The target was a DNA helicase, or possibly one domain of it, and the binder was a nanobody. The site combined helix and loop segments, with hydrophobic side chains set among charged ones.

Target sequence: MNDRETKAANAFKQRSLGRILIDFLETRRSGMSDSICLNRRGVQFWVEFKALEEWPKRASTCPMARCFEPGQIPFLRERIGWGGRGFVLAKIGTDWLLLNPMFDLFELNSRDLVEVASYAEGLDNIIQFLADLENK

Starting nanobody: QVQLVESGGGLVQAGGSLRLSCAASGFTVSDYAMAWYRQAPGKQRELVAAITSGGKALYADFVKGRFTISRGNAKNTVYLQMNSLSVEDTAVYYCATGLRGRLDGGFSYWGQGTQVTVSS

Predicted complex (target, then binder):
Amino acid sequence: MNDRETKAANAFKQRSLGRILIDFLETRRSGMSDSICLNRRGVQFWVEFKALEEWPKRASTCPMARCFEPGQIPFLRERIGWGGRGFVLAKIGTDWLLLNPMFDLFELNSRDLVEVASYAEGLDNIIQFLADLENK
Amino acid sequence: QVQLVESGGGLVQAGGSLRLSCAASGFTVSDYAMAWYRQAPGKQRELVAAITSGGKALYADFVKGRFTISRGNAKNTVYLQMNSLSVEDTAVYYCATGLRGRLDGGFSYWGQGTQVTVSS
């Protein structure tokens, strides 16, 4: 993770204390996500963190066009395909988005990205959603 | 009053096709993102396809090339054309939208679902 991503991941960890158990992974297996998480209901999920300083100025620009290293999205998609759970948690400026990696996020402009986000209105709401995930 | 009603589900043989409809009332479908989800017995609800307010269609990787999302604005309806169906596509299919603030899962309004069963 770069410095901006590390700050976002630490903010997520701090705000989720007692609700989500987080292990940050340092193994550099091809595309492995930044963290494996567990909520108090026993649900495991993977999180890939992304952080951008600001939203692009132009409406046609795709904020996540250059965000992913090869293998990062395929890793999450494979876990989901086997019945697991995986998310991209993006901080863009002051906004937090929980994103579904099954979409081609790199092709979405800012408006489309917000429209398809699972949550886009603050870290506490995202944490509540993740904490409330249920098996099945 | 916002309402989503799915239809078009049923029994179909593997390799076949089916077209789902989602009739919306209480809002205009072209003003908001619309999505299809599915849930098979014993599995998690999963996103299948979405169409943004600007008309961009998005697909989960496992349905690319087989499914097409579209909308009929005159009928205020969203469609899911499903081709080359397999047993793994057997599920209840739900239509969804997030008219504003995605505080509770990104899409706040859901239909009751329509059953799709693919026989081999």

All structures were modelled, and every statement about binding rests on computation rather than measurement. Numbering is sequential along each chain and follows no antibody scheme.

In the starting design, the first reference, CDR2 lay against target Phe103, Glu107, Leu108 and the helical residues Arg111, Asp112 and Glu115. CDR1 also met Glu115, CDR3 reached target Tyr119, and the framework added contacts around target Arg77, Arg85 and Met102.

## Design 1: Lys56His

Lys56His, in CDR2, was predicted to impair binding severely. Lysine had rested against target Glu107 and Leu108, forming a salt bridge with the glutamate. The variant could not be placed reliably, perhaps because the shorter, largely neutral histidine could not sustain that pairing.

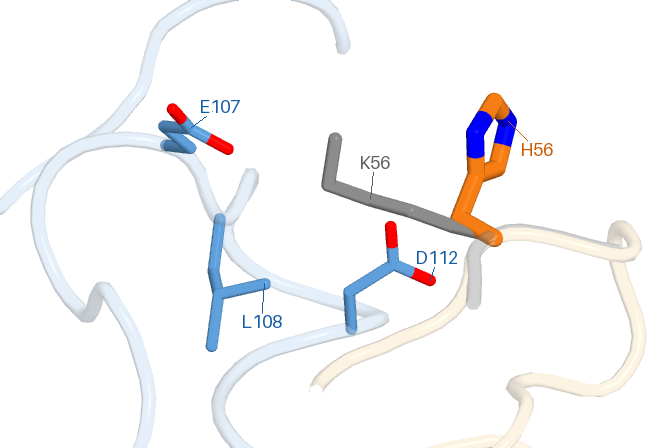
Lys56His overlaid on the earlier pose, with the old side chain gray, the new one orange, and target Glu107, Leu108 and Asp112 blue. These views use one predicted model apiece and draw its polar contacts as dashes; the text counts only contacts that most of the models share.

## Design 2: Ala33Val

With Ala33Val in CDR1, the nanobody was predicted to bind much more tightly, and it became the reference. Both side chains lay against target Glu115, but binder Leu58 now also reached target Val116. Valine's extra methyl groups may have seated the loops more snugly on the helix.

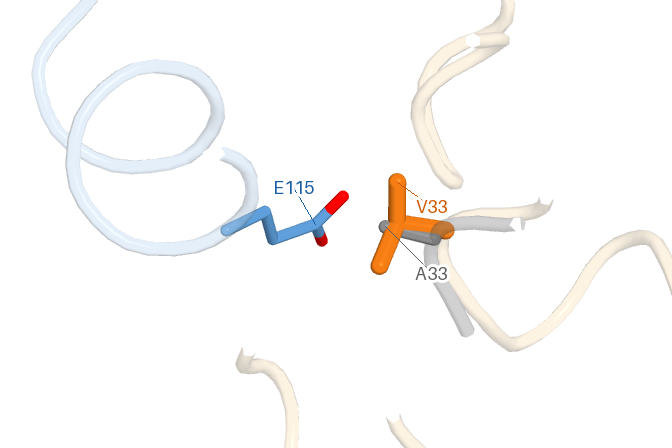
Ala33Val beside target Glu115.

## Design 3: Leu103Pro

The CDR3 change Leu103Pro was predicted to be very harmful. In the reference, leucine leaned on target Val116, whereas proline only grazed target Tyr119. Lost hydrophobic contact and a constrained backbone could both have contributed.

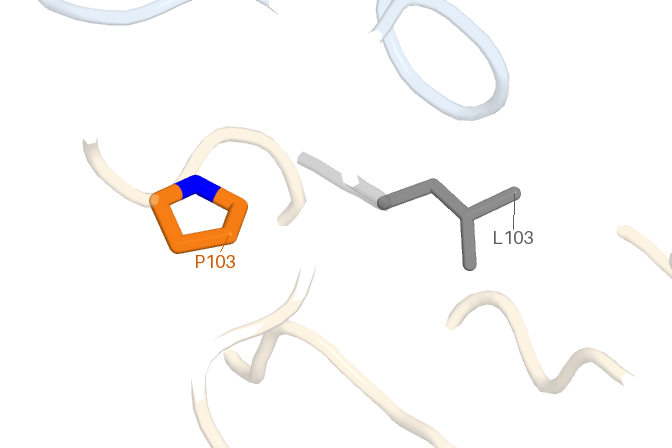
Leu103Pro, with the old binder overlaid on the new pose.

## Design 4: Leu103Ser

The Leu103Ser design was predicted to bind far worse than the reference. Contact with target Val116 gave way to faint contacts with Ser118, Tyr119 and Glu121. A new backbone hydrogen bond between binder Gly105 and target Tyr119 apparently could not compensate.

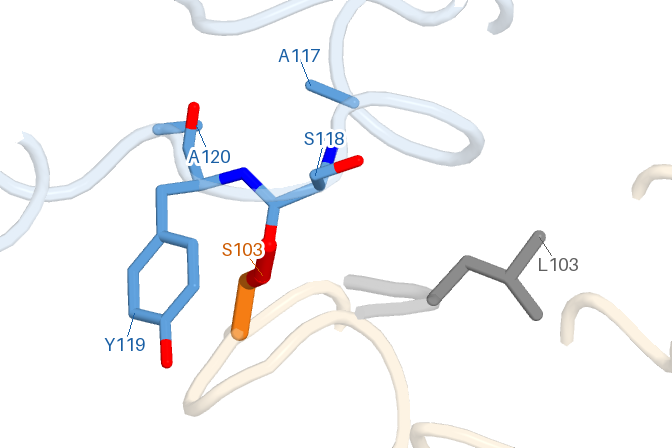
Leu103Ser near target Ala117, Ser118, Tyr119 and Ala120, with the old binder overlaid on the new pose.

## Design 5: Ala50Val

Ala50Val, in CDR2, was predicted to impair binding. Alanine had brushed target Phe103, and valine touched target Val116 just as lightly. Binder Asp31 gained a backbone hydrogen bond with target Arg111, but the framework lost Gln44's hydrogen bond to target Arg85 and Asp61's salt bridge to target Arg77, suggesting that the added bulk shifted the nanobody.

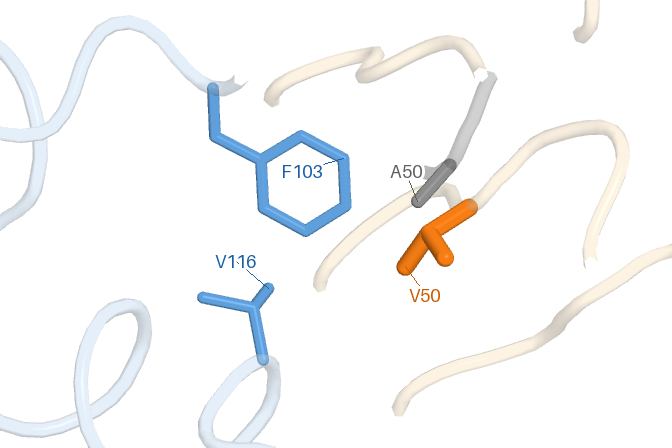
Ala50Val with target Phe103 and Val116.

## Design 6: Gly101Arg

With Gly101Arg in CDR3, the nanobody was predicted to bind much more weakly. Glycine had just skimmed target Val114 and Glu115, and the variant gave no dependable complex. Despite the nearby negative charge, there may have been no room for arginine.

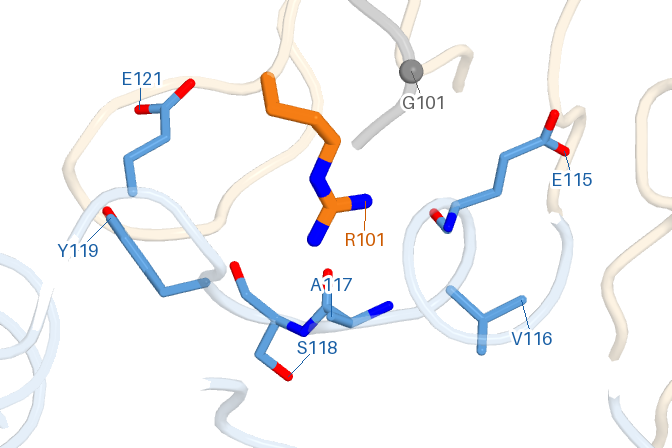
Gly101Arg overlaid on the earlier pose, near target Glu115, Val116, Tyr119 and Glu121.

## Design 7: Val33His

Val33His was predicted to be strongly harmful. Valine had fitted against target Glu115, while the histidine variant found no convincing position on the target. A broad, polar ring probably suited this CDR1 contact poorly.

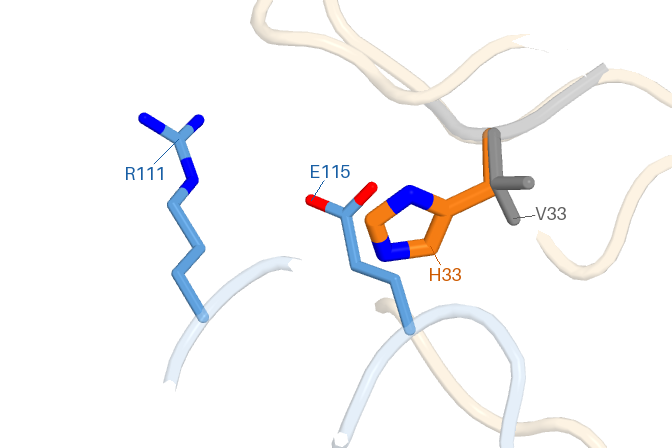
Val33His overlaid on the earlier pose, beside target Arg111 and Glu115.

## Design 8: Leu58Ile

The CDR2 change Leu58Ile was predicted to impair binding greatly. Leucine had nestled among target Phe103, Leu108 and Val116, and with isoleucine the binding mode became uncertain. Since the two are isomers, this hydrophobic patch seemed sensitive to where the side chain branched.

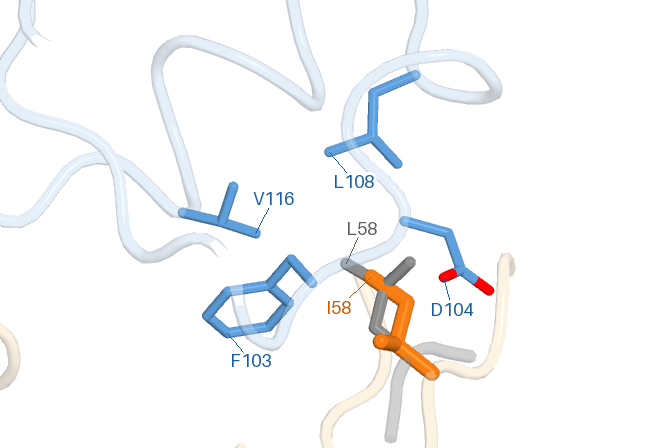
Leu58Ile with target Phe103, Asp104, Leu108 and Val116.

## Design 9: Leu103Met

The Leu103Met design was predicted to bind far more weakly. Yet methionine kept leucine's contact with target Val116 and added a main-chain hydrogen bond with target Glu115, while binder Lys64 no longer lay near the like charge of target Arg77. These contacts did not explain the result.

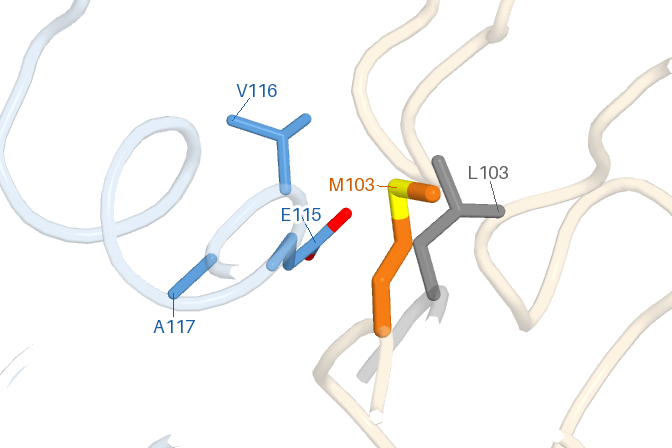
Leu103Met beside target Glu115, Val116 and Ala117.

## Design 10: Val33Gln

Val33Gln was predicted to impair binding sharply. No trustworthy arrangement emerged once valine's contact with target Glu115 was altered. Together with histidine and alanine, glutamine suggested that this position needed a compact, nonpolar group somewhat larger than a methyl.

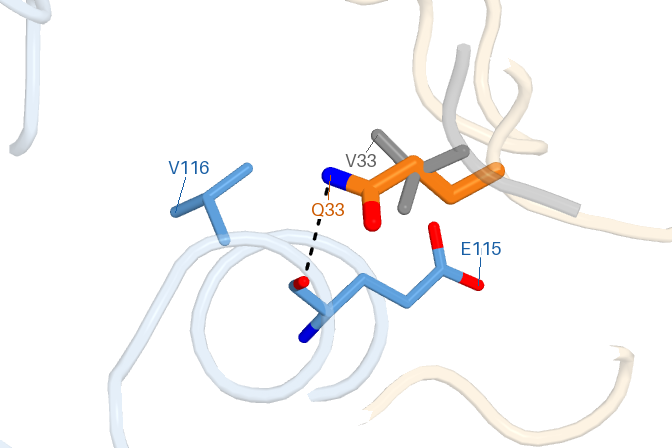
Val33Gln beside target Glu115 and Val116.

## Design 11: Leu58Phe

Leu58Phe was predicted to be highly harmful. Leucine had spanned target Phe103, Leu108 and Val116, but the aromatic variant could not be positioned with confidence. As with isoleucine, hydrophobicity without leucine's shape appeared insufficient.

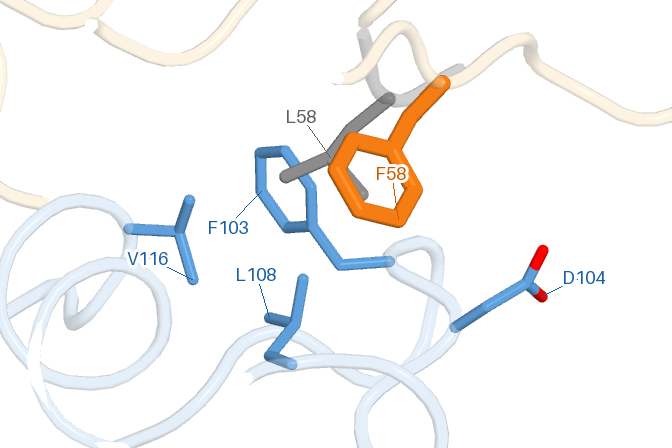
Leu58Phe with target Phe103, Asp104, Leu108 and Val116.

## Design 12: Gly54Ser

Gly54Ser, in CDR2, was predicted to improve binding. Glycine had scarcely reached target Asp112, whereas serine formed a hydrogen bond to it alongside binder Thr52. A hydroxyl suits a carboxylate, and the new bond plausibly outweighed the loss of one between binder Gln44 and target Arg85. This design, carrying Val33 and Ser54, became the reference.

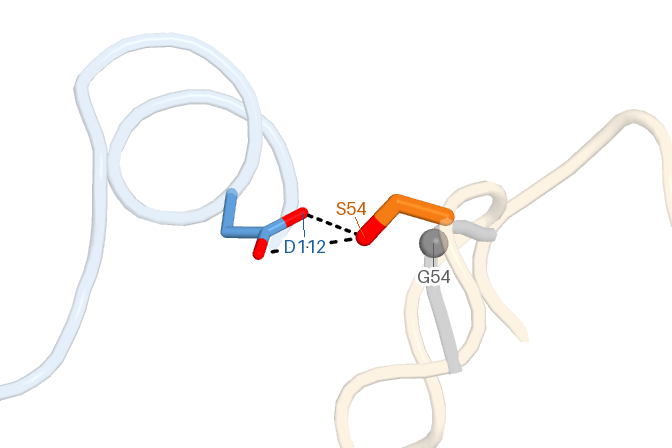
Gly54Ser beside target Asp112.

## Design 13: Lys56Asn

With Lys56Asn, the nanobody was predicted to bind much worse than the new reference. Asparagine hydrogen-bonded to target Asp112 but gave up the salt bridge to Glu107 and the contact with Leu108. Binder Phe62 and Arg102 also lost their packing against target Met102 and Glu121, respectively. Both replacements thus pointed to a need for lysine's reach and charge.

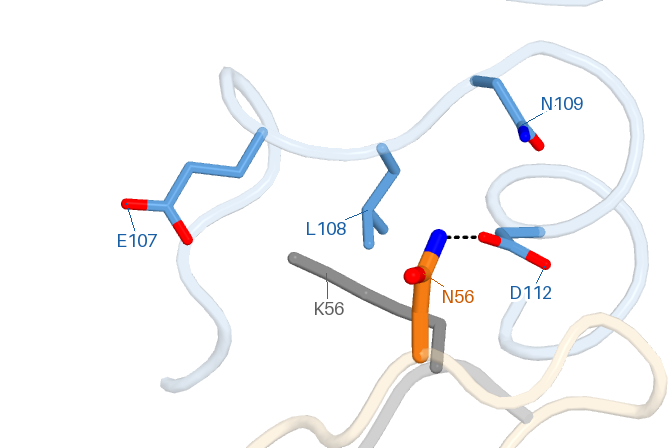
Lys56Asn with target Glu107, Leu108, Asn109 and Asp112.

## Design 14: Leu103Arg

Leu103Arg was predicted to be harmful. In this reference, leucine shared a main-chain hydrogen bond with target Glu115. Arginine instead lay against target Glu121, where binder Arg102 lost its packing, and binder Asp61 lost a main-chain bond with target Met102. The adjacent arginines may have competed for one glutamate.

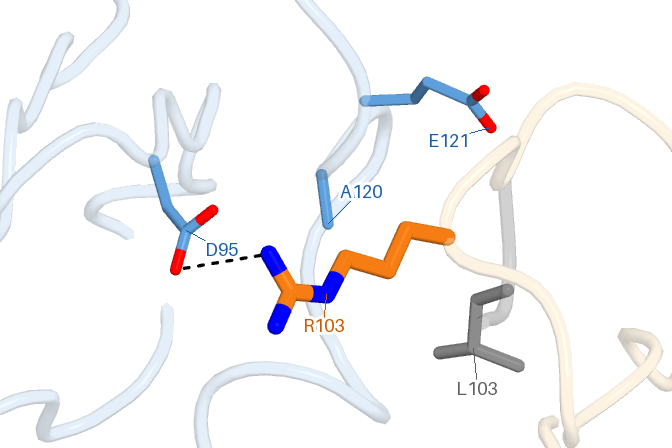
Leu103Arg near target Asp95, Ala120 and Glu121, with the old binder overlaid on the new pose.

## Design 15: Asp104Arg

The design with Asp104Arg in CDR3 was predicted to bind more weakly. Aspartate had rested on target Ser118, while arginine found no lasting partner. Binder Gly106 gained a main-chain hydrogen bond with Ser118 as binder Leu103 lost its own with target Glu115, suggesting a less favorable loop arrangement.

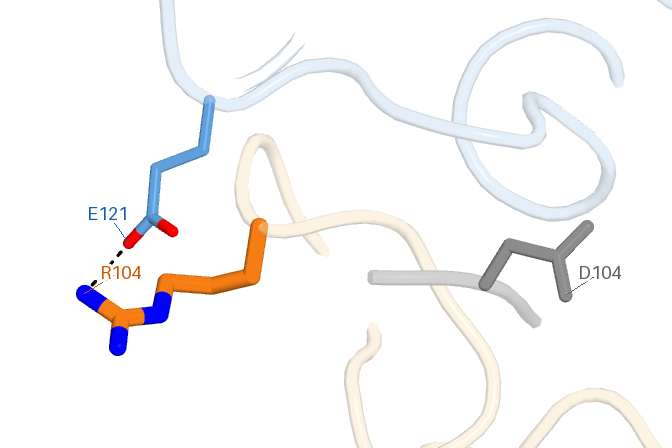
Asp104Arg near target Glu121, with the old binder overlaid on the new pose.

## Design 16: Thr52Ser

Thr52Ser, in CDR2, was predicted to impair binding severely. Threonine had both hydrogen-bonded to target Asp112 and pressed against it, and the variant had no reliable placement. Because serine retains a hydroxyl, the missing methyl group probably supplied packing or oriented the bond.

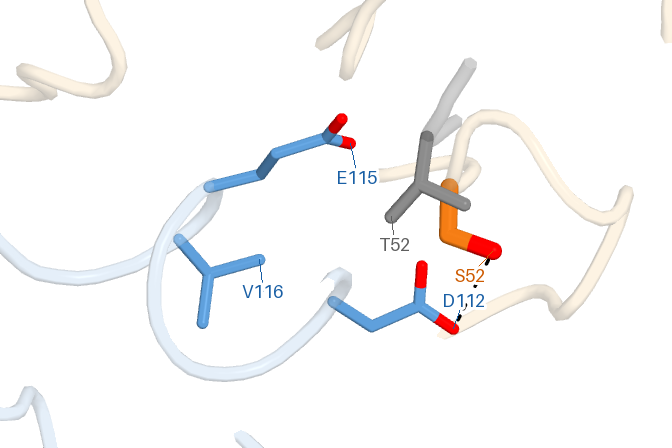
Thr52Ser with target Asp112, Glu115 and Val116.

## The final design and the target's preferences

Design 12, combining Ala33Val and Gly54Ser, was the best overall. It was predicted to bind far better than the starting nanobody, although its interface was modelled with only moderate confidence.

Final sequence: QVQLVESGGGLVQAGGSLRLSCAASGFTVSDYVMAWYRQAPGKQRELVAAITSSGKALYADFVKGRFTISRGNAKNTVYLQMNSLSVEDTAVYYCATGLRGRLDGGFSYWGQGTQVTVSS

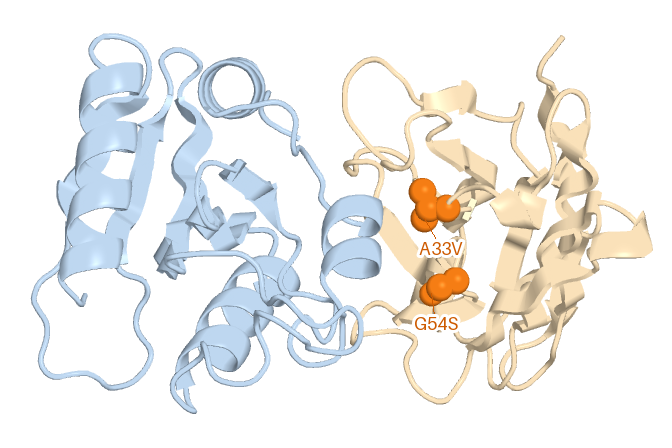
The final complex, with the target pale blue, the binder pale orange, and the side chains introduced by Ala33Val and Gly54Ser as orange spheres.

The predictions favored an interface centered on CDR2. Small hydroxyl-bearing side chains served the target helix: binder Thr52 and Ser54 bonded to Asp112, and Ser53, which was never varied, to Arg111 and Glu115. Position 56 favored a long, positive lysine for target Glu107, and position 58 a leucine for the patch of target Phe103, Leu108 and Val116. In CDR1, compact Val33 best suited target Glu115. In CDR3, the predictions favored keeping Gly101, Leu103 and Asp104. The salt bridges from binder Asp61, Lys64 and Arg102 to target Arg77, Asp104 and Glu121, respectively, were part of the model but were not tested directly.

The predictions disfavored extra bulk at binder positions 50 and 101, larger polar residues at 33, and new arginines in CDR3, despite the acidic target residues nearby. Even the conservative changes Thr52Ser, Leu58Ile and Leu103Met carried large predicted costs, suggesting that this site selected for side-chain shape as well as chemical class.